The target is a bacterial helix-turn-helix domain-containing protein.

Target sequence: MNRLLTVDEVATWLQVKPRTIYQWVHEGYIPVIKLGTLVRFDQASVLAWVKKRETPGRTRKQPEFDLS

Starting minibinder: GERRRSSVVFRLPDGTEVFVFMSARREPGRPPVVEILILVERPAPDDDPVERGLAFTSFDEAIAYLLALGVPAAELRPVRAFEAWAEQ

Computed backbone of the complex, before any changes:
């Protein structure tokens, strides 16, 4: 069983301040698990949430050279 | 019912900052649905509590916690104002 993440662990993982995570929870923006007064996060759910915000990178074709 | 959000920051004499994020939705014929997130940020992180971010579903519990953290009762006016709105 994977352990749940704390606010500090999610903040470190996403490289944002813990206050930013709390703001996202407050806005209903990030998936969250509340266990009584404890605030926790399922890593797979947060990862899925992050992936929805990914803009796919494009592969830039390299020009071909005619070396005649 | 209507939902409102409010937030406030309390700064304690030792430099600790207490961030309070409040959300409530009025429920016709029932007590409001309340969520209060409290995050404690200390100036020296080497003394972090086991749990520095908590969520409450009751104004009474959140206010008791703020008082226990050392927030003066006189400074709780923004929290009391939001509570008064939510319980109308």
């Amino acid at each position: 069983m994977n352990r749940l993440l704390t606010v500090d662990e999610v903040a470190t993982w996403l490289q944002v301040k813990p206050r930013t995570i709390y703001q996202w929870v407050h806005e209903g923006y990030i998936p969250v698990i509340k266990l009584g007064t404890l605030v926790r996060f399922d890593q797979a759910s947060v990862l899925a949430w992050v992936k929805k915000r990914e803009t796919p990178g494009r592969t830039r074709k390299q020009p071909e050279f005619d070396l005649s | 019912g209507e939902r409102r959000r409010s937030s406030v920051v309390f700064r304690l004499p030792d430099g600790t900052e207490v961030f309070v994020f409040m959300s409530a939705r009025r429920e016709p014929g029932r007590p409001p649905v309340v969520e209060i997130l409290i995050l404690v940020e200390r100036p020296a992180p080497d003394d972090d509590p086991v749990e520095r971010g908590l969520a409450f579903t009751s104004f009474d519990e959140a206010i008791a916690y703020l008082l226990a953290l050392g927030v003066p009762a006189a400074e709780l006016r923004p929290v009391r104002a939001f509570e008064a709105w939510a319980e109308q």

Every structure and every effect on binding described here comes from computation, not experiment.

If the binder carried R52M, replacing a loop arginine that salt-bridges to target Asp8 and rests against Pro18, would predicted binding get stronger? No, it would weaken instead, and the starting design remains the incumbent. No reliable complex emerges, perhaps because methionine cannot form a salt bridge.

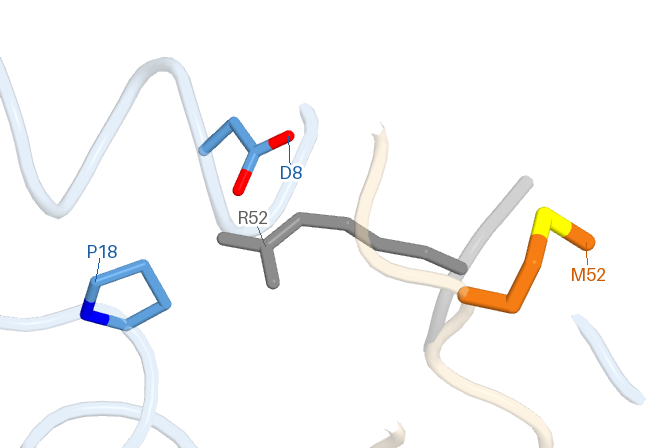
R52M near target Asp8 and Pro18, with the old side chain gray, the new one orange and target residues blue. Each close-up shows one of several predicted models, with close polar atoms joined by dashes; the text goes by what most predictions agree on, which may be fewer bonds.

Binder Leu37, on the third strand, lies against the target's helical Tyr22, Val25 and His26, while binder Glu41 grazes Pro18 and Arg19. How does L37Y+E41R look? Poor; predicted binding deteriorates. The pose is uncertain, with tyrosine's bulk and a positive charge near target Arg19 both suspects.

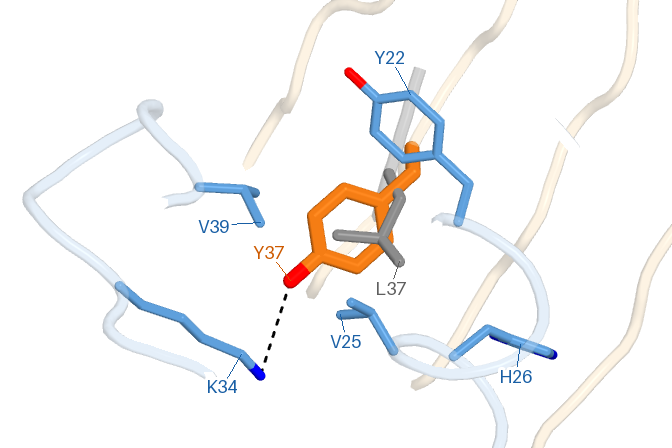
L37Y beside target Tyr22, Val25 and His26.

Binder Ile38 only brushes target Tyr22, so if I introduce I38W, does predicted binding go down? Yes, it drops. No dependable pose remains, and so faint a contact does little to explain why.

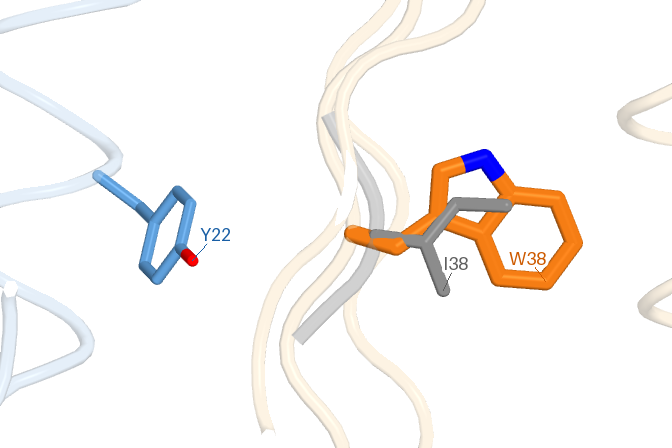
I38W near target Tyr22.

On the binder's second strand, Phe19 touches target Arg19, and Phe21 covers Tyr22, Gln23 and His26. Would F19L+F21W count as affinity-maturing? Yes, it matures predicted affinity and becomes the incumbent. Leucine keeps the Arg19 contact, while tryptophan retains phenylalanine's partners, reaches Arg19 and hydrogen-bonds to Gln23. The larger ring with its NH donor may be responsible, though the replacements are not tested separately. Binder Arg5 loses a hydrogen bond to the target's His26 backbone.

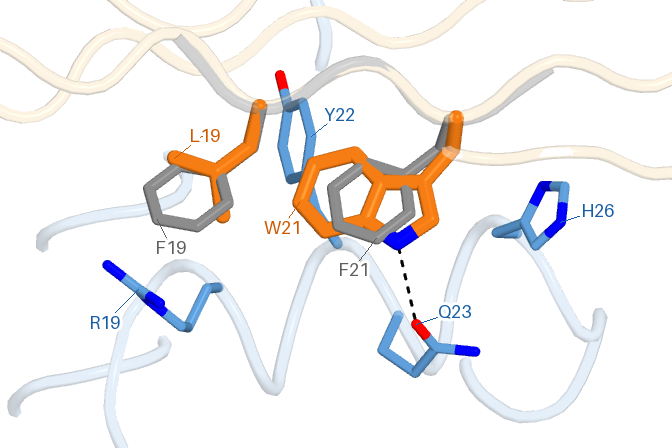
F19L+F21W with target Arg19, Tyr22, Gln23 and His26.

Binder Leu39 nestles against target Pro18, Arg19 and Tyr22, and binder Phe56 against Thr37. Would L39N+F56H be expected to bind weaker than the incumbent, or stronger? Much weaker, most likely. The binder cannot be placed reliably, plausibly because two hydrophobic contacts turn polar at once.

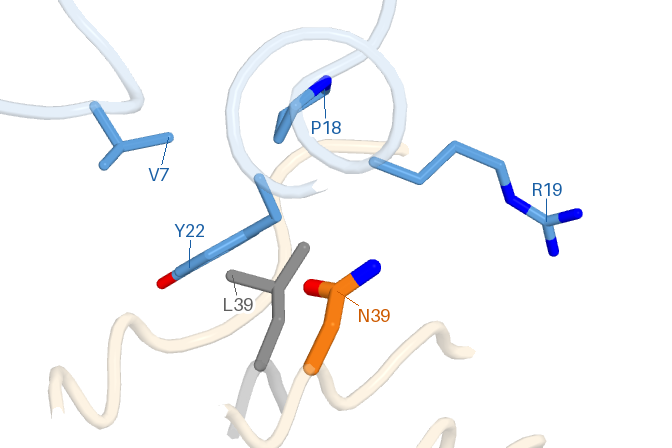
L39N near target Pro18, Arg19 and Tyr22.

Binder Leu19 leans on target Arg19. Would the L19I variant bind less well in the model? Yes, less well. Isoleucine still touches Arg19, but binder Leu39 loses target Pro18, and binder Leu54 loses its backbone hydrogen bond to Tyr22. The earlier branch in the side chain may nudge the sheet out of position.

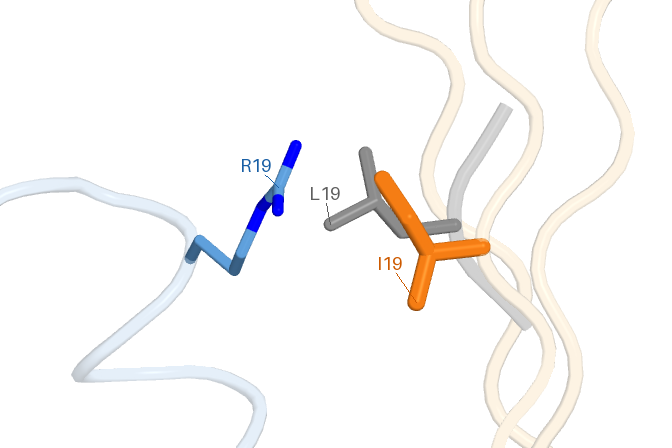
L19I beside target Arg19.

In the incumbent, binder Glu41 forms a salt bridge with target Arg19. If the binder carried E41Q, would predicted binding get stronger? No, it would weaken sharply, leaving no trustworthy pose. Glutamine is nearly the same shape but neutral, which suggests that the negative charge is what matters.

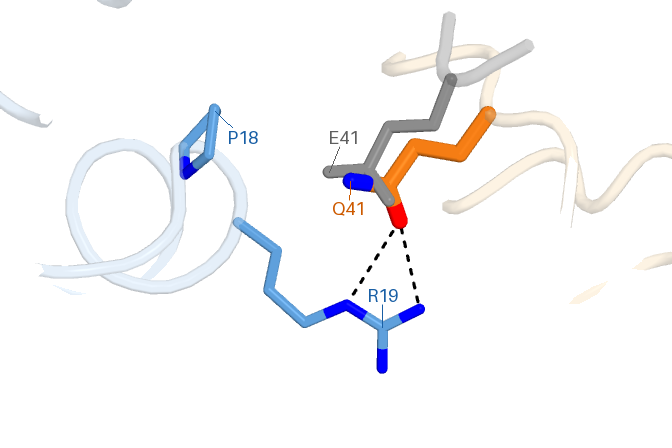
E41Q near target Pro18 and Arg19.

How does R52L+F56H look, given that binder Arg52 meets target Asp8 and Pro18, and binder Phe56 meets Thr37? Very poor; predicted binding deteriorates badly. The binder finds no settled position. A lost salt bridge, a more polar ring or both could be responsible.

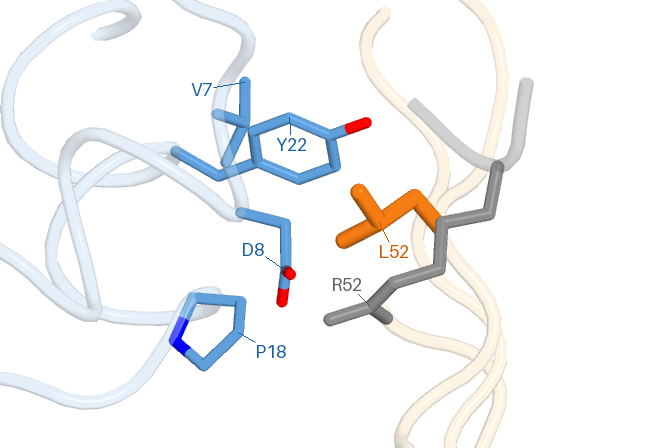
R52L near target Asp8, Pro18 and Tyr22.

Binder Leu37 still sits on target Tyr22, Val25 and His26, and binder Arg52 still pairs with Asp8. So if I introduce L37I+R52E, does predicted binding go down? No, it rises substantially, and this variant becomes the incumbent. Isoleucine keeps the same partners, while glutamate forms a salt bridge with a different target residue, Arg40. Binder Arg5 regains its hydrogen bond, although binder Leu19 and Trp21 slip off target Arg19, and binder Leu39 off Pro18.

Position 52 may need a charged partner, which methionine and leucine could not engage. Isoleucine also suits a strand, so either replacement could contribute.

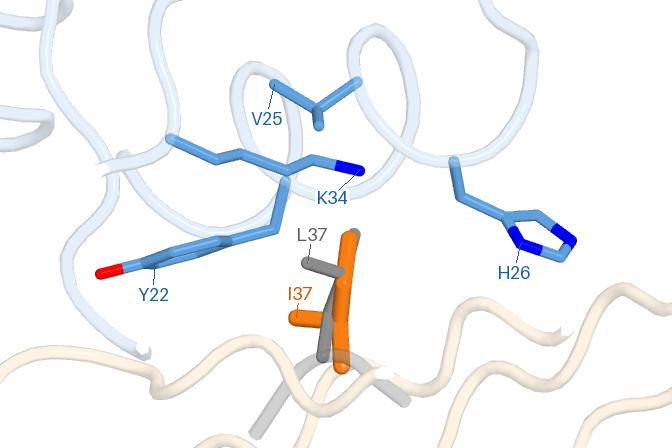
L37I against target Tyr22, Val25 and His26.

Binder Arg5 lies against target His26 and hydrogen-bonds to its backbone, while the backbone of binder Gly53 bonds to Tyr22. Would R5Q+G53A be an affinity-maturing change? No, it severely erodes predicted affinity. With no credible pose, I can only guess that glutamine lacks the reach or that the loop needs glycine's flexibility.

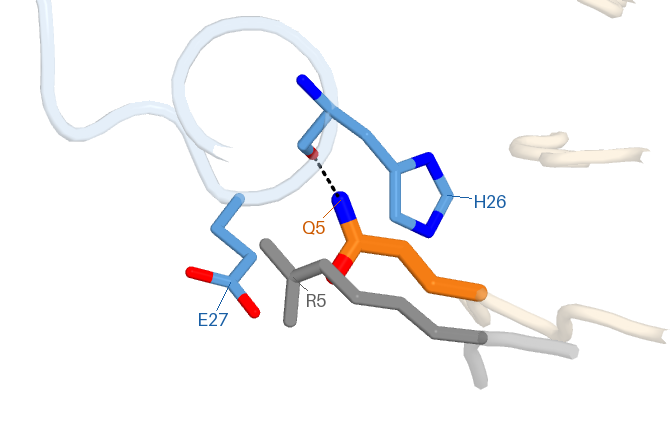
R5Q near target His26 and Glu27.

Binder Leu39 contacts target Arg19 and Tyr22, and binder Glu41 pairs with that same arginine. Would L39Q+E41L be modelled as weaker than the incumbent, or stronger? Far weaker, most likely. Glutamine keeps only Tyr22, and leucine makes no lasting contact. Some packing appears elsewhere, but the binder's Glu17 and Glu35 lose their salt bridges and its Trp21 loses a hydrogen bond. As with E41Q, target Arg19 seems to want an acid.

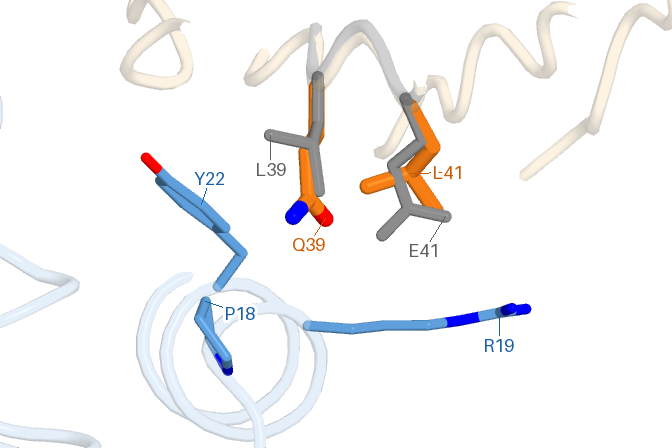
L39Q+E41L near target Pro18, Arg19 and Tyr22.

Binder Ser23 skims target His26, and binder Ile37 covers Tyr22, Val25 and His26. Would S23N+I37F be predicted to bind less well? Yes, much less well. Asparagine is equally peripheral, while phenylalanine trades His26 for target Val39. Binder Leu54 and Phe56 come away from target Thr37, though Ala55 gains that contact. An aromatic ring may be too bulky at 37, consistent with the tyrosine round.

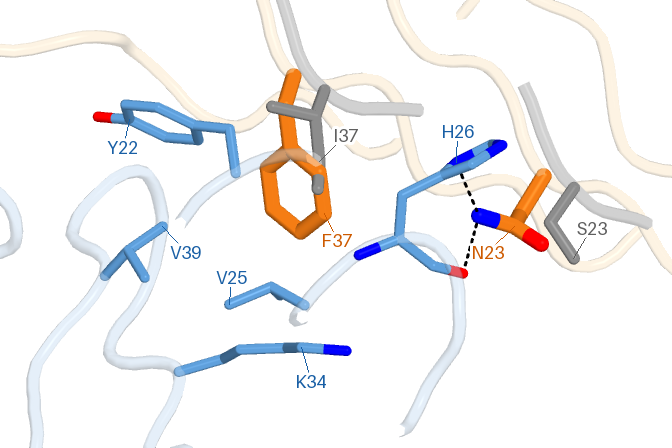
S23N+I37F with target Tyr22, Val25, His26 and Val39.

Binder Trp21 spans target Tyr22, Gln23 and His26, hydrogen-bonding to Gln23, and binder Glu52 pairs with Arg40. If the binder carried W21Y+E52S, would predicted binding get stronger? No, it would weaken greatly. The pose becomes unreliable, possibly through the smaller ring, the missing charge or both.

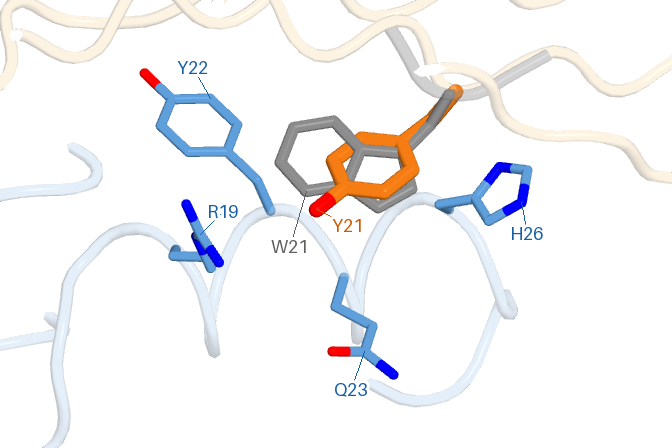
W21Y near target Arg19, Tyr22, Gln23 and His26.

How does E35R look, replacing the binder's salt-bridge partner for target Lys34? Very poor; predicted binding falls steeply. Arginine still touches the lysine, but now two positive charges sit close together, so repulsion is the likely cause.

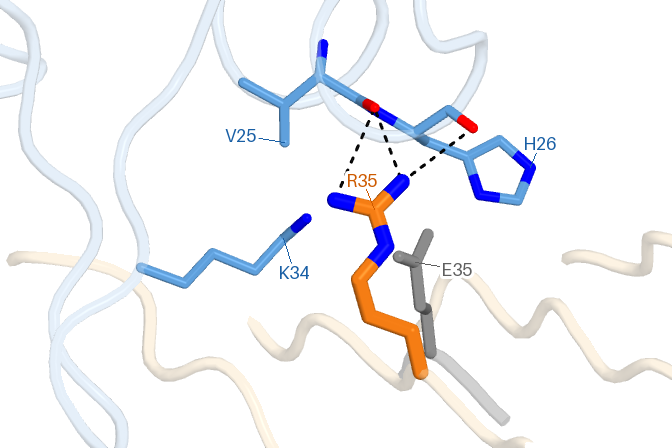
E35R beside target Lys34.

Binder Ala55, on the fourth strand, touches target Lys34 and shares a backbone hydrogen bond with Thr37. So if I introduce A55L, does predicted binding go down? No, it goes up, giving a new incumbent. Leucine preserves both interactions and adds packing against target Thr37 and Val39, probably filling space that alanine leaves empty. Binder Phe56 lets go of Thr37, while binder Leu19 and Trp21 return to target Arg19.

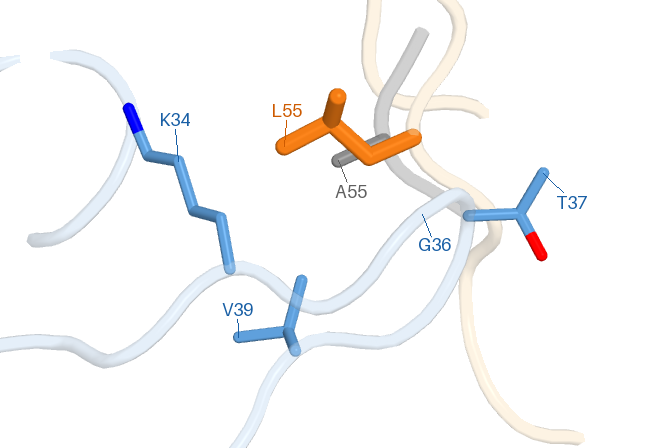
A55L with target Lys34, Thr37 and Val39.

Would I37V+E52G mature affinity, given binder Ile37's hold on target Tyr22, Val25 and His26 and binder Glu52's bridge to Arg40? No, it heavily erodes predicted affinity. Valine reaches only Tyr22, which glycine merely grazes, and the salt bridge is gone. Binder Leu54 and Leu55 also lose target Thr37 and Val39, respectively. Both new residues appear too small for their jobs.

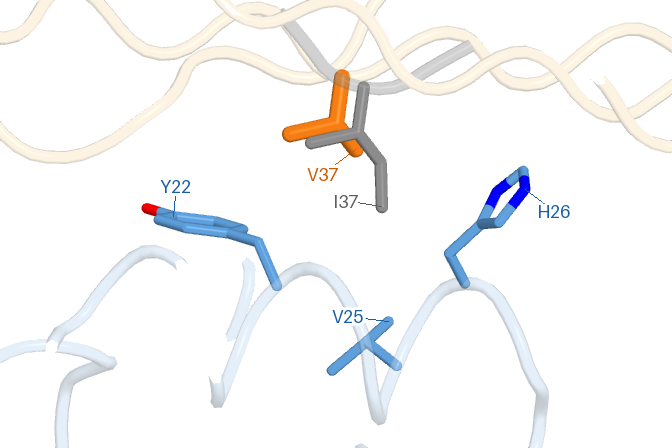
I37V near target Tyr22, Val25 and His26.

Binder Glu35 lies along target Lys34 in a salt bridge, and binder Ile37 keeps its usual patch at Tyr22, Val25 and His26. Would E35Y+I37L be expected to bind weaker or stronger? Weaker, most likely. Tyrosine touches Lys34 without pairing with its charge, and the restored leucine misses Tyr22. Either loss could account for the decline.

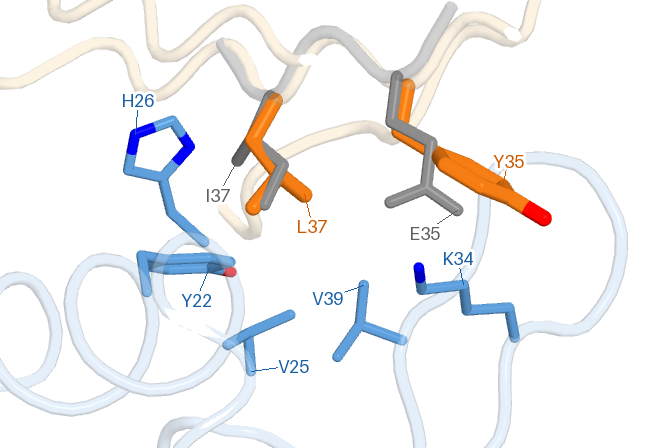
E35Y+I37L with target Tyr22, Val25, His26 and Lys34.

Binder Leu55 fits against target Lys34, Thr37 and Val39, with its backbone bonded to Thr37. Would L55R bind less well in the model? Yes, far less well. No convincing pose survives, plausibly because arginine brings a positive charge next to Lys34 and onto a partly hydrophobic patch.

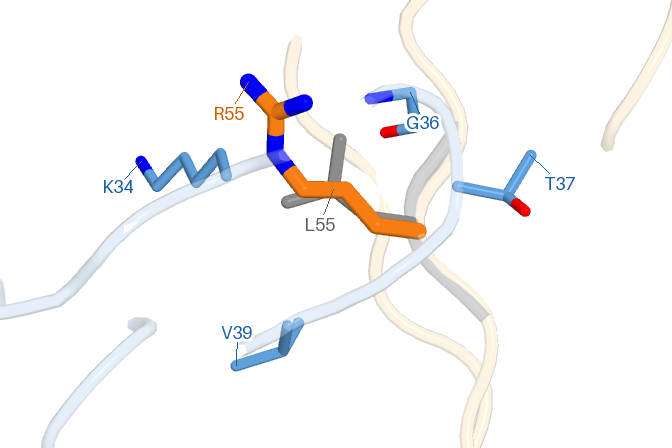
L55R, overlaid on the incumbent's pose, near target Lys34, Thr37 and Val39.

The best design overall carries F19L+F21W+L37I+R52E+A55L. It is predicted to bind far better than the start, with a confidently modelled interface.

Final sequence: GERRRSSVVFRLPDGTEVLVWMSARREPGRPPVVEIIILVERPAPDDDPVEEGLLFTSFDEAIAYLLALGVPAAELRPVRAFEAWAEQ

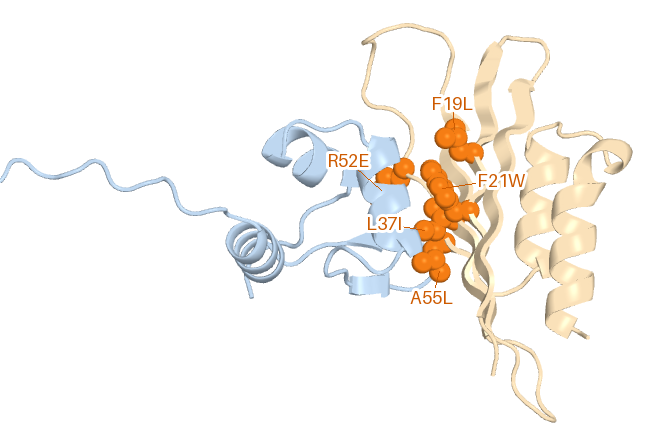
The whole final complex, with the target pale blue, the binder pale orange and side chains that differ from the start as orange spheres.

For this target, the predictions favor well-fitted hydrophobic side chains along the helix from Arg19 to His26: tryptophan at binder position 21, which also hydrogen-bonds to target Gln23, isoleucine at 37, and leucines at 19 and 39. They also favor leucine at binder position 55, covering target Lys34, Thr37 and Val39 while its backbone bonds to Thr37.

Around this core, the predictions favor acids facing the target's positive charges: binder Glu41 and Glu17 at Arg19, Glu35 at Lys34, and Glu52 at Arg40. Binder Arg5 and Gly53, which hydrogen-bond to target His26 and Tyr22, look worth keeping, although they are only ever replaced together.

The clearest things to avoid, going by single replacements, are neutralizing binder Glu41 and putting arginine at 35 or 55, with isoleucine at 19, tryptophan at 38 and methionine at 52 also disfavored. Paired replacements argue more tentatively against aromatic or undersized residues at 37 and polar ones at 39.